The site on the flagellar biosynthesis protein FlgN, from an unclassified Bacillus, poses a problem of mixed chemistry. Leucines and isoleucines lie along its helices among glutamines and charged side chains, so a binder must cover the nonpolar surface without leaving polar groups buried and unpaired.

The target sequence is: MAPLTDLIDILEKMHEEHQQLLELAKEKREVLISGDTEMLQSLLSREARLLEAVGVLEREREQFVKDYQTSNGLEGTSYTLDELVEHVHQPFLKNRITSAASKLRNVIQELSLANKDNQQLIQTSLSYLHYSIGLFAGKEQTSGYGPNVKKRYSSMLDAKI

The starting design, a 63-residue minibinder with two helices, is: MRRRRRRRKIIDFLKILEKFLKGLQKFWEFAKKADSREEDREEFQEQREKIKEIYSELLEKFS

A model of the two together, with the target as the first chain:
């Protein structure tokens, strides 16, 4: 059974990779607004590498927690980090794991918000393009979006691209 | 004015956005395992379906 310091190391590495994903998410927002295709391609490559690294670390974390709980006779359907920490009784190690988990949880929360914002930006960009070409005009489920709305979007498409 | 060049640039932009959406999907799959909130995952999935509908209509238009 691997020592608990290996788990701490995994959590710290996960924090580092998620911090880089967070910085990339902030950069992605700026480049999505500017529409710089060359920069967007560079960001895609960096994102793929980071997500692959996170995937490897996530699998390592899952296996560690599973092995630890099994070795301690814990019958569980859950392999959460919180459940592992409940059974750590050495105060020094418990505090270190809790601190590492808290830092990781915090950066995941920040990244989740940044990714939600970027997903909304993508949806807004697609919706604007869709309205500009008049593709959205076929979704007339309310009387408030009658011919006047469709006519307005058609006028927006008069500009030459 | 080169309308064919503009159309190609729009298609390229759409394909880049699709790849970013795939990256976001991967993140949410990992975040699910790392104790993300169920409400956030549901909101993400609903928004993703709306985005996929818009994306598919746009891609069909420019294909």
């Amino acid at each position: 059974m691997a020592p608990l310091t290996d788990l701490i190391d995994i959590l710290e590495k996960m924090h580092e990779e998620h911090q880089q994903l967070l910085e990339l998410a902030k950069e992605k927002r700026e480049v999505l607004i500017s529409g710089d295709t060359e920069m967007l391609q560079s960001l895609l490559s960096r994102e793929a590498r980071l997500l692959e690294a996170v995937g490897v670390l996530e699998r390592e974390r899952e296996q560690f927690v599973k092995d630890y709980q099994t070795s301690n006779g814990l019958e569980g359907t859950s392999y959460t980090l919180d459940e592992l920490v409940e059974h750590v009784h050495q105060p020094f190690l418990k505090n270190r794991i809790t601190s590492a988990a808290s830092k990781l949880r915090n950066v995941i929360q920040e990244l989740s918000l940044a990714n939600k914002d970027n997903q909304q930006l993508i949806q807004t960009s697609l919706s604007y393009l869709h309205y500009s070409i008049g593709l959205f005009a076929g979704k007339e489920q309310t009387s408030g979006y009658g011919p006047n709305v469709k006519k307005r979007y058609s006028s927006m498409l008069d500009a030459k691209i | 004015m080169r309308r064919r060049r503009r159309r190609r640039k729009i298609i390229d932009f759409l394909k880049i956005l699709e790849k970013f959406l795939k990256g976001l999907q991967k993140f949410w799959e990992f975040a699910k395992k790392a104790d993300s909130r169920e409400e956030d995952r549901e909101e993400f999935q609903e928004q993703r379906e709306k985005i996929k509908e818009i994306y598919s209509e746009l891609l069909e238009k420019f294909s």

All structures and outcomes here are computed predictions, not laboratory measurements. Mutations are always in the binder, and each mutant is compared with the parent sequence, meaning the best design up to that point.

K19P+L21I+F62L underperforms the starting design by a wide margin in silico. In the parent, K19 and L21 of the first helix rest on target L44 and I122, and F62 of the second meets target I133. The mutant cannot be placed reliably. A proline in mid-helix, lacking a backbone NH, is a plausible cause, though its effect is not isolated.

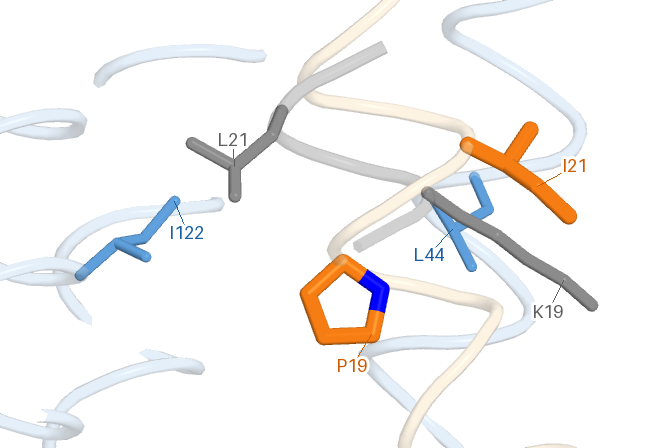
L21I and K19P, overlaid on the parent's pose near target L44 and I122, with old side chains gray, new ones orange and target residues blue. Only one of the repeated predictions is pictured each time, with dashes for its possible hydrogen bonds; only those that persist from model to model count as bonds in the text.

E18L+K19L+A34F ranks far higher. Near the end of the first helix, A34 only grazes target I108, whereas F34 reaches target M14, L104 and I108, which suggests that the ring fills vacant hydrophobic space. L19 keeps the contact with target L44, and position 18 has no stable partner before or after. Binder W28 also gains a hydrogen bond to target Q119, while binder E43 loses its salt bridge to target K116. The credit cannot be divided, and all three mutations enter the parent sequence.

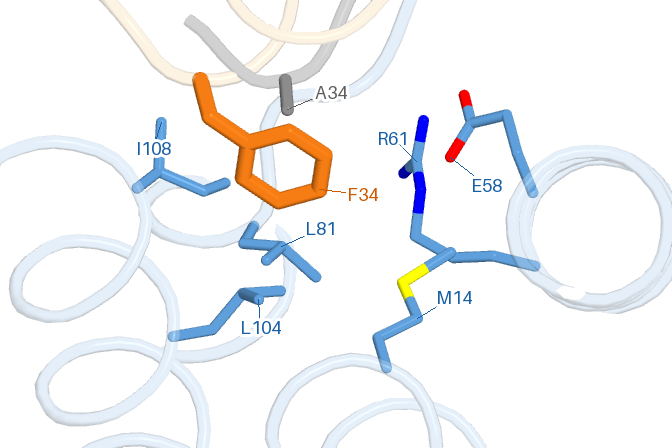
A34F among target M14, E58, R61, L81, L104 and I108.

I16V+F20A+E57L is expected to hurt considerably. In the first helix, F20 spans target K28, L32, L40 and L44, but alanine retains only L44, probably leaving a gap. V16 still touches target T37 and L40. In the second helix, L57 contacts target H130 but cannot make the glutamate's hydrogen bond to it.

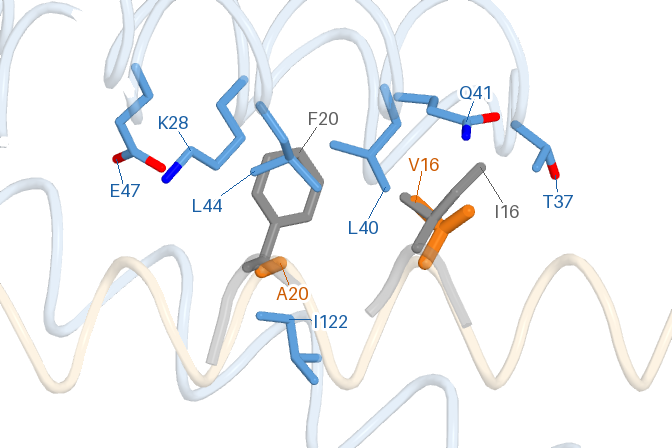
F20A and I16V beside target K28, T37, L40, Q41, L44, E47 and I122.

F30V+D40Y+E43Q ranks much lower. Y40, early in the second helix, stays against target K116 but forfeits the salt bridge. V30 keeps the phenylalanine's contacts with target V54 and E58, and Q43 meets target Q119 where E43 only brushed K116. The binder shifts, and W28 loses its bond to target Q119. The missing charge pair and the smaller side chain at 30 may both contribute.

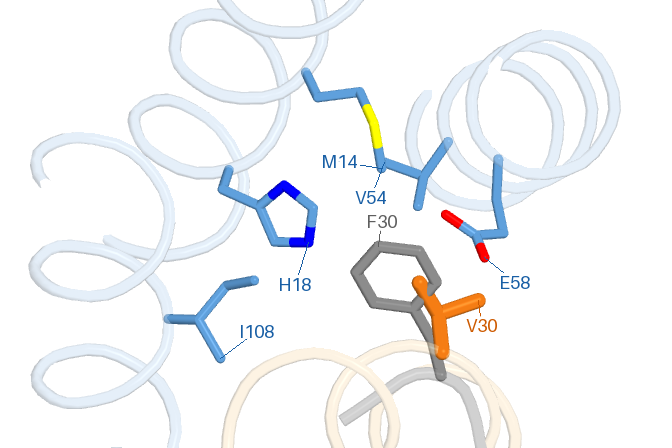
F30V with target M14, H18, V54, E58 and I108.

With I10Y+F20L+Q47Y, the design falls far down the ranking. The binder adopts a different pose, in which L20 leaves the patch around target L40 for L129, the former partner of binder I10. Y10 only skims target L44 and I122. Y47, in the middle of the second helix, loses the glutamine's hydrogen bonds to target Q119, Q120 and Q123. Neither a leucine at 20 nor a tyrosine at 47 appears to support the original arrangement in this mutant.

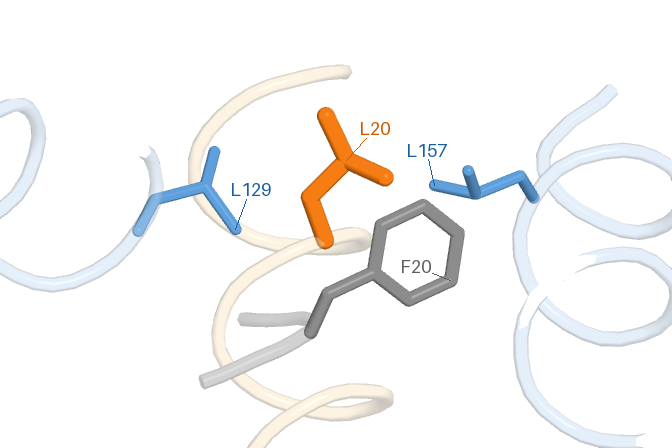
F20L near target L129 and L157, with the parent binder overlaid on the new pose.

F20A+E42R+F44Q strongly underperforms in silico. A20 again holds only target L44, and binder F13 loses target L40. Q44 forms a hydrogen bond with target Q119, against which the phenylalanine rested, while position 42 has no stable partner in either form. The new bond evidently does not offset the other changes, which include the removal of two rings.

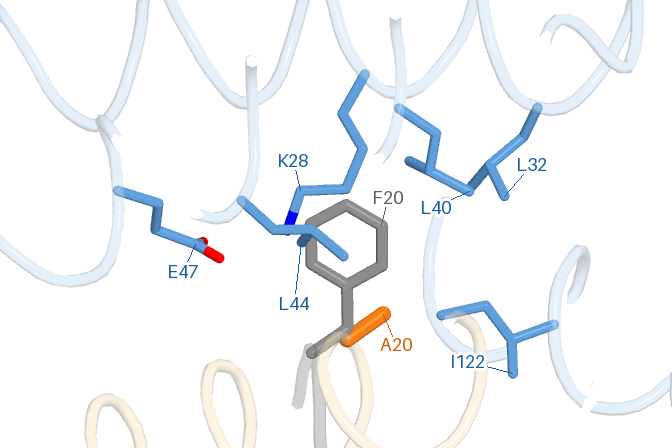
F20A facing target K28, L32, L40, L44, E47 and I122.

L14I+F27V+F62Y ranks far below the parent, and no dependable binding mode emerges. In the parent, F27 of the first helix lies across target I108, L111, S112 and N115, a surface that valine is probably too short to cover. L14 lightly touches target L126 and F62 meets target I133, and either replacement could add to the loss.

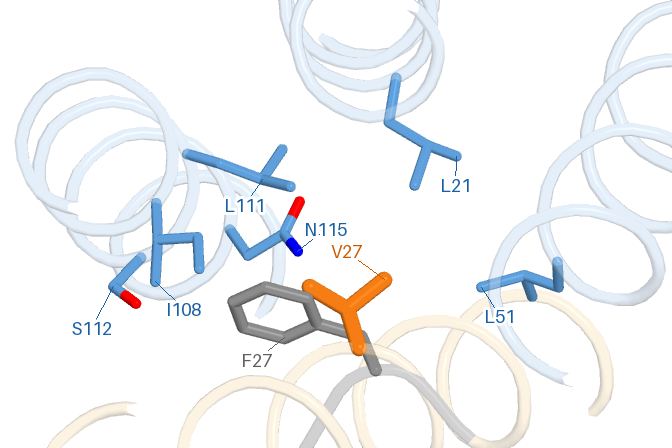
F27V with target L21, L51, I108, L111, S112 and N115.

L14W+I54H+F62Q is expected to hurt substantially. W14 reaches target L126, L129 and H130, well beyond the leucine's slight contact. However, the more polar H54 gives up the isoleucine's close fit against target L126 and H130, and Q62 leaves target I133 for L157. The pose shifts, suggesting that added bulk on the first helix does not replace the nonpolar face of the second.

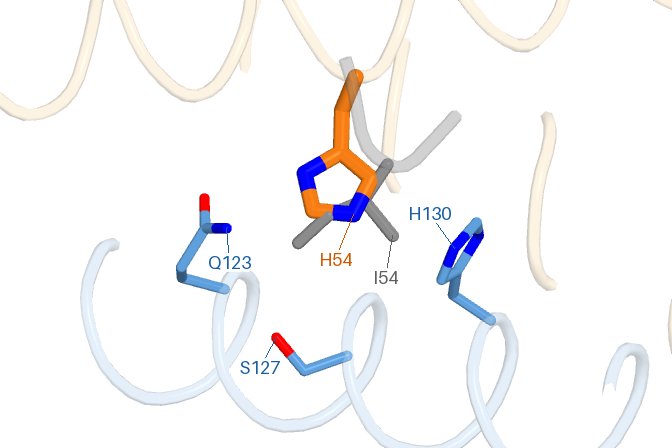
I54H near target Q123, S127 and H130, with the parent binder overlaid on the new pose.

G23N+F27S+F44Q also ranks much lower. Unlike the glycine, which hardly reaches the target, N23 hydrogen-bonds to target E47 and the backbone of L44. S27 bonds to target N115, and the backbone of Q44 to target Q119. Yet the ring's coverage of target I108, L111 and S112 disappears, so these polar bonds seem a poor exchange for aromatic packing.

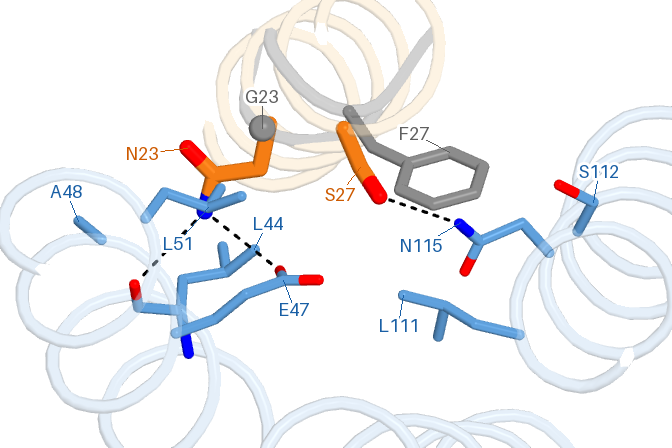
F27S and G23N among target L44, E47, A48, L51, L111, S112 and N115.

D12Y+F13Y+E53Y outperforms the parent in silico. D12, early in the first helix, has no stable contact, but Y12 lies against target T37 and hydrogen-bonds to target Q41. Y13 keeps the phenylalanine's contact with target L40, adds T37 and bonds to target S125. Tyrosine plausibly suits this mixed patch because it offers a hydroxyl while retaining a ring. Position 53 remains without a partner. No mutation is tested alone, and all three are carried into the parent sequence.

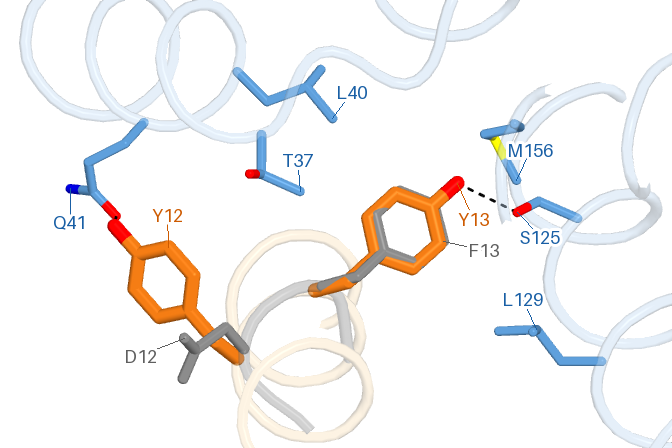
F13Y and D12Y beside target T37, L40, Q41, S125, L129 and M156.

Against this updated parent, I16V+D40Y+E57L ranks far lower. V16 keeps target L40, but Y40 loses the salt bridge to target K116 and L57 loses the hydrogen bond to target H130. The binder shifts, with Y13 slipping off target L40. The two acids may help hold the second helix in register.

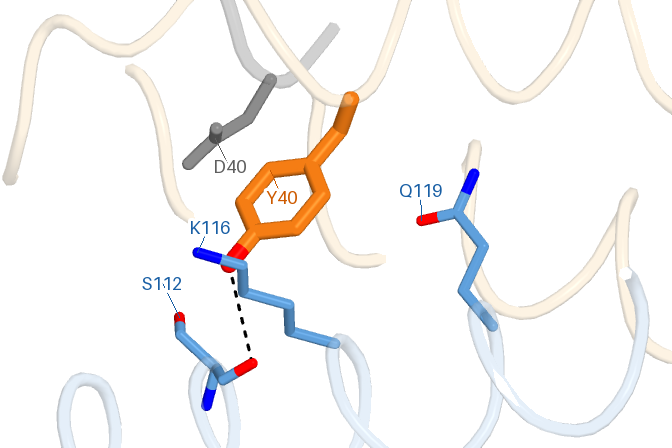
D40Y near target S112, K116 and Q119, with the parent binder overlaid on the new pose.

L17E+L21M+Q47K is expected to hurt severely, and its placement is uncertain. In the parent, L17 of the first helix sits against target I122 and L126, L21 brushes target I122, and Q47 bonds to target Q119 and Q123. Burying a carboxylate at 17 would probably be costly, and lysine cannot both donate and accept hydrogen bonds as glutamine does.

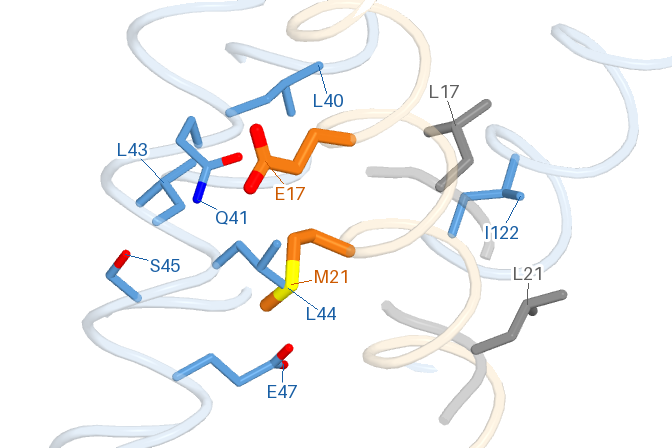
L17E and L21M, overlaid on the parent's pose near target L40, Q41, L43, L44, S45, E47 and I122.

F20A+D40F+E57L underperforms heavily in silico, with no trustworthy pose. It removes the ring that covers target K28, L40, L43, L44 and E47, along with the acids that pair with target K116 and H130. These combined losses may leave too little to position the binder.

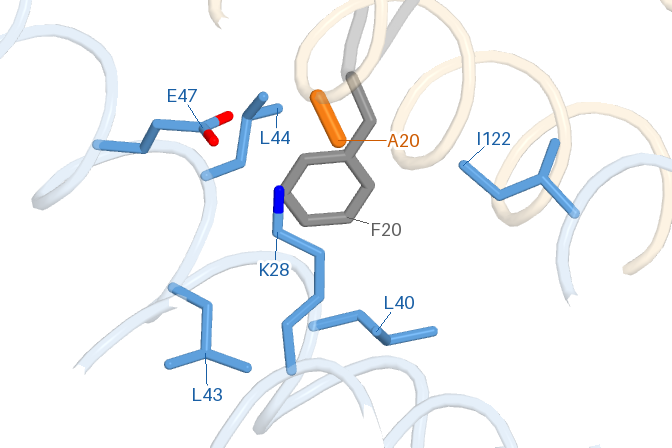
F20A, overlaid on the parent's pose near target K28, L40, L43, L44, E47 and I122.

L24I+F44L+F62Y ranks well below the parent. Each replacement keeps its partners: I24 meets target N115 and Q119, L44 meets target Q119, and Y62 meets target I133. Those contacts do not explain the large drop. The pose does shift, separating binder Y12 from target T37 and binder F27 from target N115, so exact side-chain shape may matter.

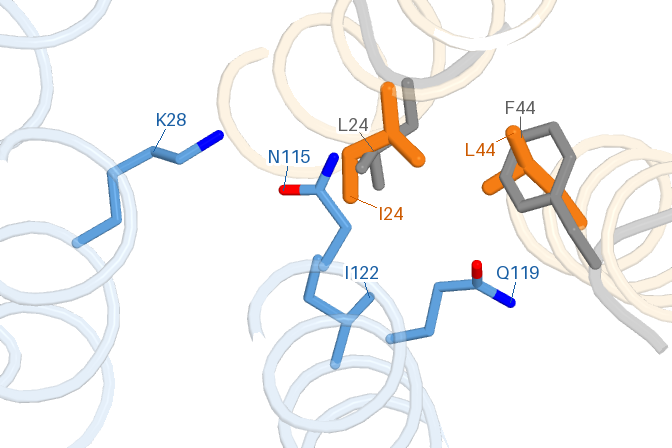
L24I and F44L with target K28, N115, Q119 and I122.

For F20A+F44Q+Q47V, the ranking drops sharply. A20 retains only target L44, Q44 scarcely reaches target Q119, and V47 touches Q119 without the hydrogen bonds to it and Q123. As the binder shifts, F27 loses target I108 and F30 loses target M14 and H18, suggesting that changes at the center can loosen more distant packing.

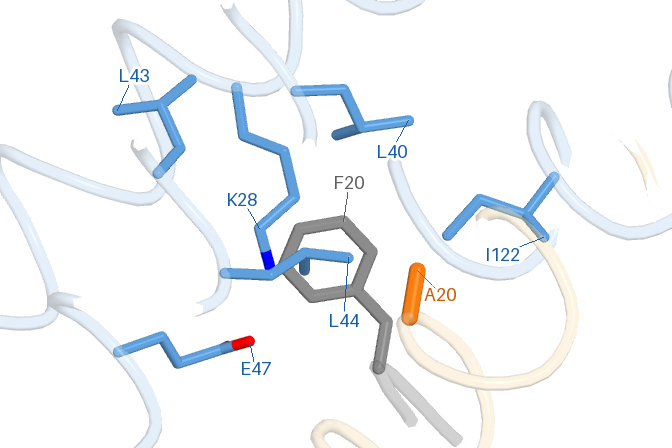
F20A beside target K28, L40, L43, L44, E47 and I122.

F30I+K33R+Q47Y is expected to hurt markedly. R33 preserves the lysine's salt bridges to target E58 and E62. I30 keeps target V54 and E58 but misses M14, H18 and I108, which the ring reaches in this parent. Y47 rests on target Q123 without the glutamine's hydrogen bonds. Positions 30 and 47 are therefore the likelier sources of the loss.

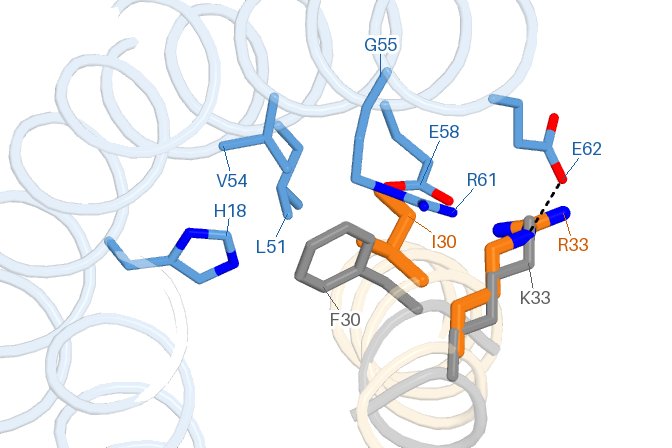
F30I and K33R among target H18, L51, V54, G55, E58, R61 and E62.

R6F+Y13D+K50A ranks far lower and cannot be positioned with confidence. In the parent, R6 and K50 make only glancing contact with target I161 and Q123, respectively, while Y13 covers target T37 and L40 and bonds to S125. A short, charged aspartate in place of that ring is the most plausible cause.

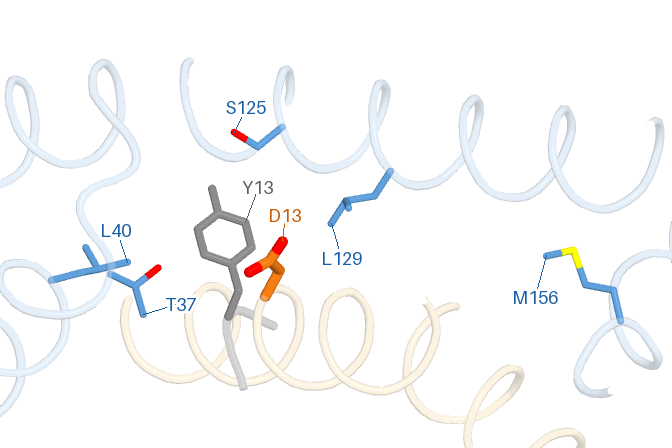
Y13D near target T37, L40, S125, L129 and M156.

The best design overall combines E18L+K19L+A34F with D12Y+F13Y+E53Y. It ranks far above the starting design, and its interface is predicted with confidence.

Its sequence is: MRRRRRRRKIIYYLKILLLFLKGLQKFWEFAKKFDSREEDREEFQEQREKIKYIYSELLEKFS

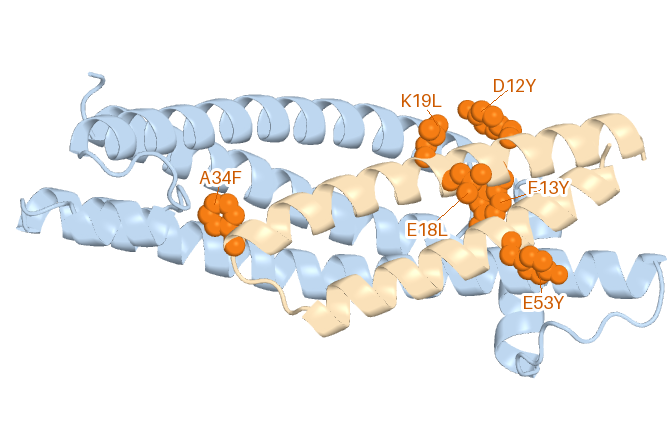
The final complex, with the target pale blue, the binder pale orange and side chains that differ from the start shown as orange spheres.

Because mutations always come in groups, the preferences at single positions are inferences. The predictions favor a row of aromatic side chains along the binder's first helix: F20 over target L40, L43 and L44, F27 over target I108 and L111, F30 between target M14 and V54, and F34 against target L104 and I108. Tyrosines at binder positions 12 and 13 suit the polar rim at target T37, Q41 and S125. Binder L17, I54, L58 and F62 provide nonpolar cover for the target helix running from I122 to I133.

Around this core, the predictions favor matched polar partners: binder K33 with target E58 and E62, binder D40 with target K116, binder Q47 with target Q119 and Q123, and binder E57 with target H130. They disfavor mutants that shrink the interface rings, place acids at binder positions 13 or 17, put proline in the first helix, or exchange the paired acids and glutamine for hydrophobic side chains.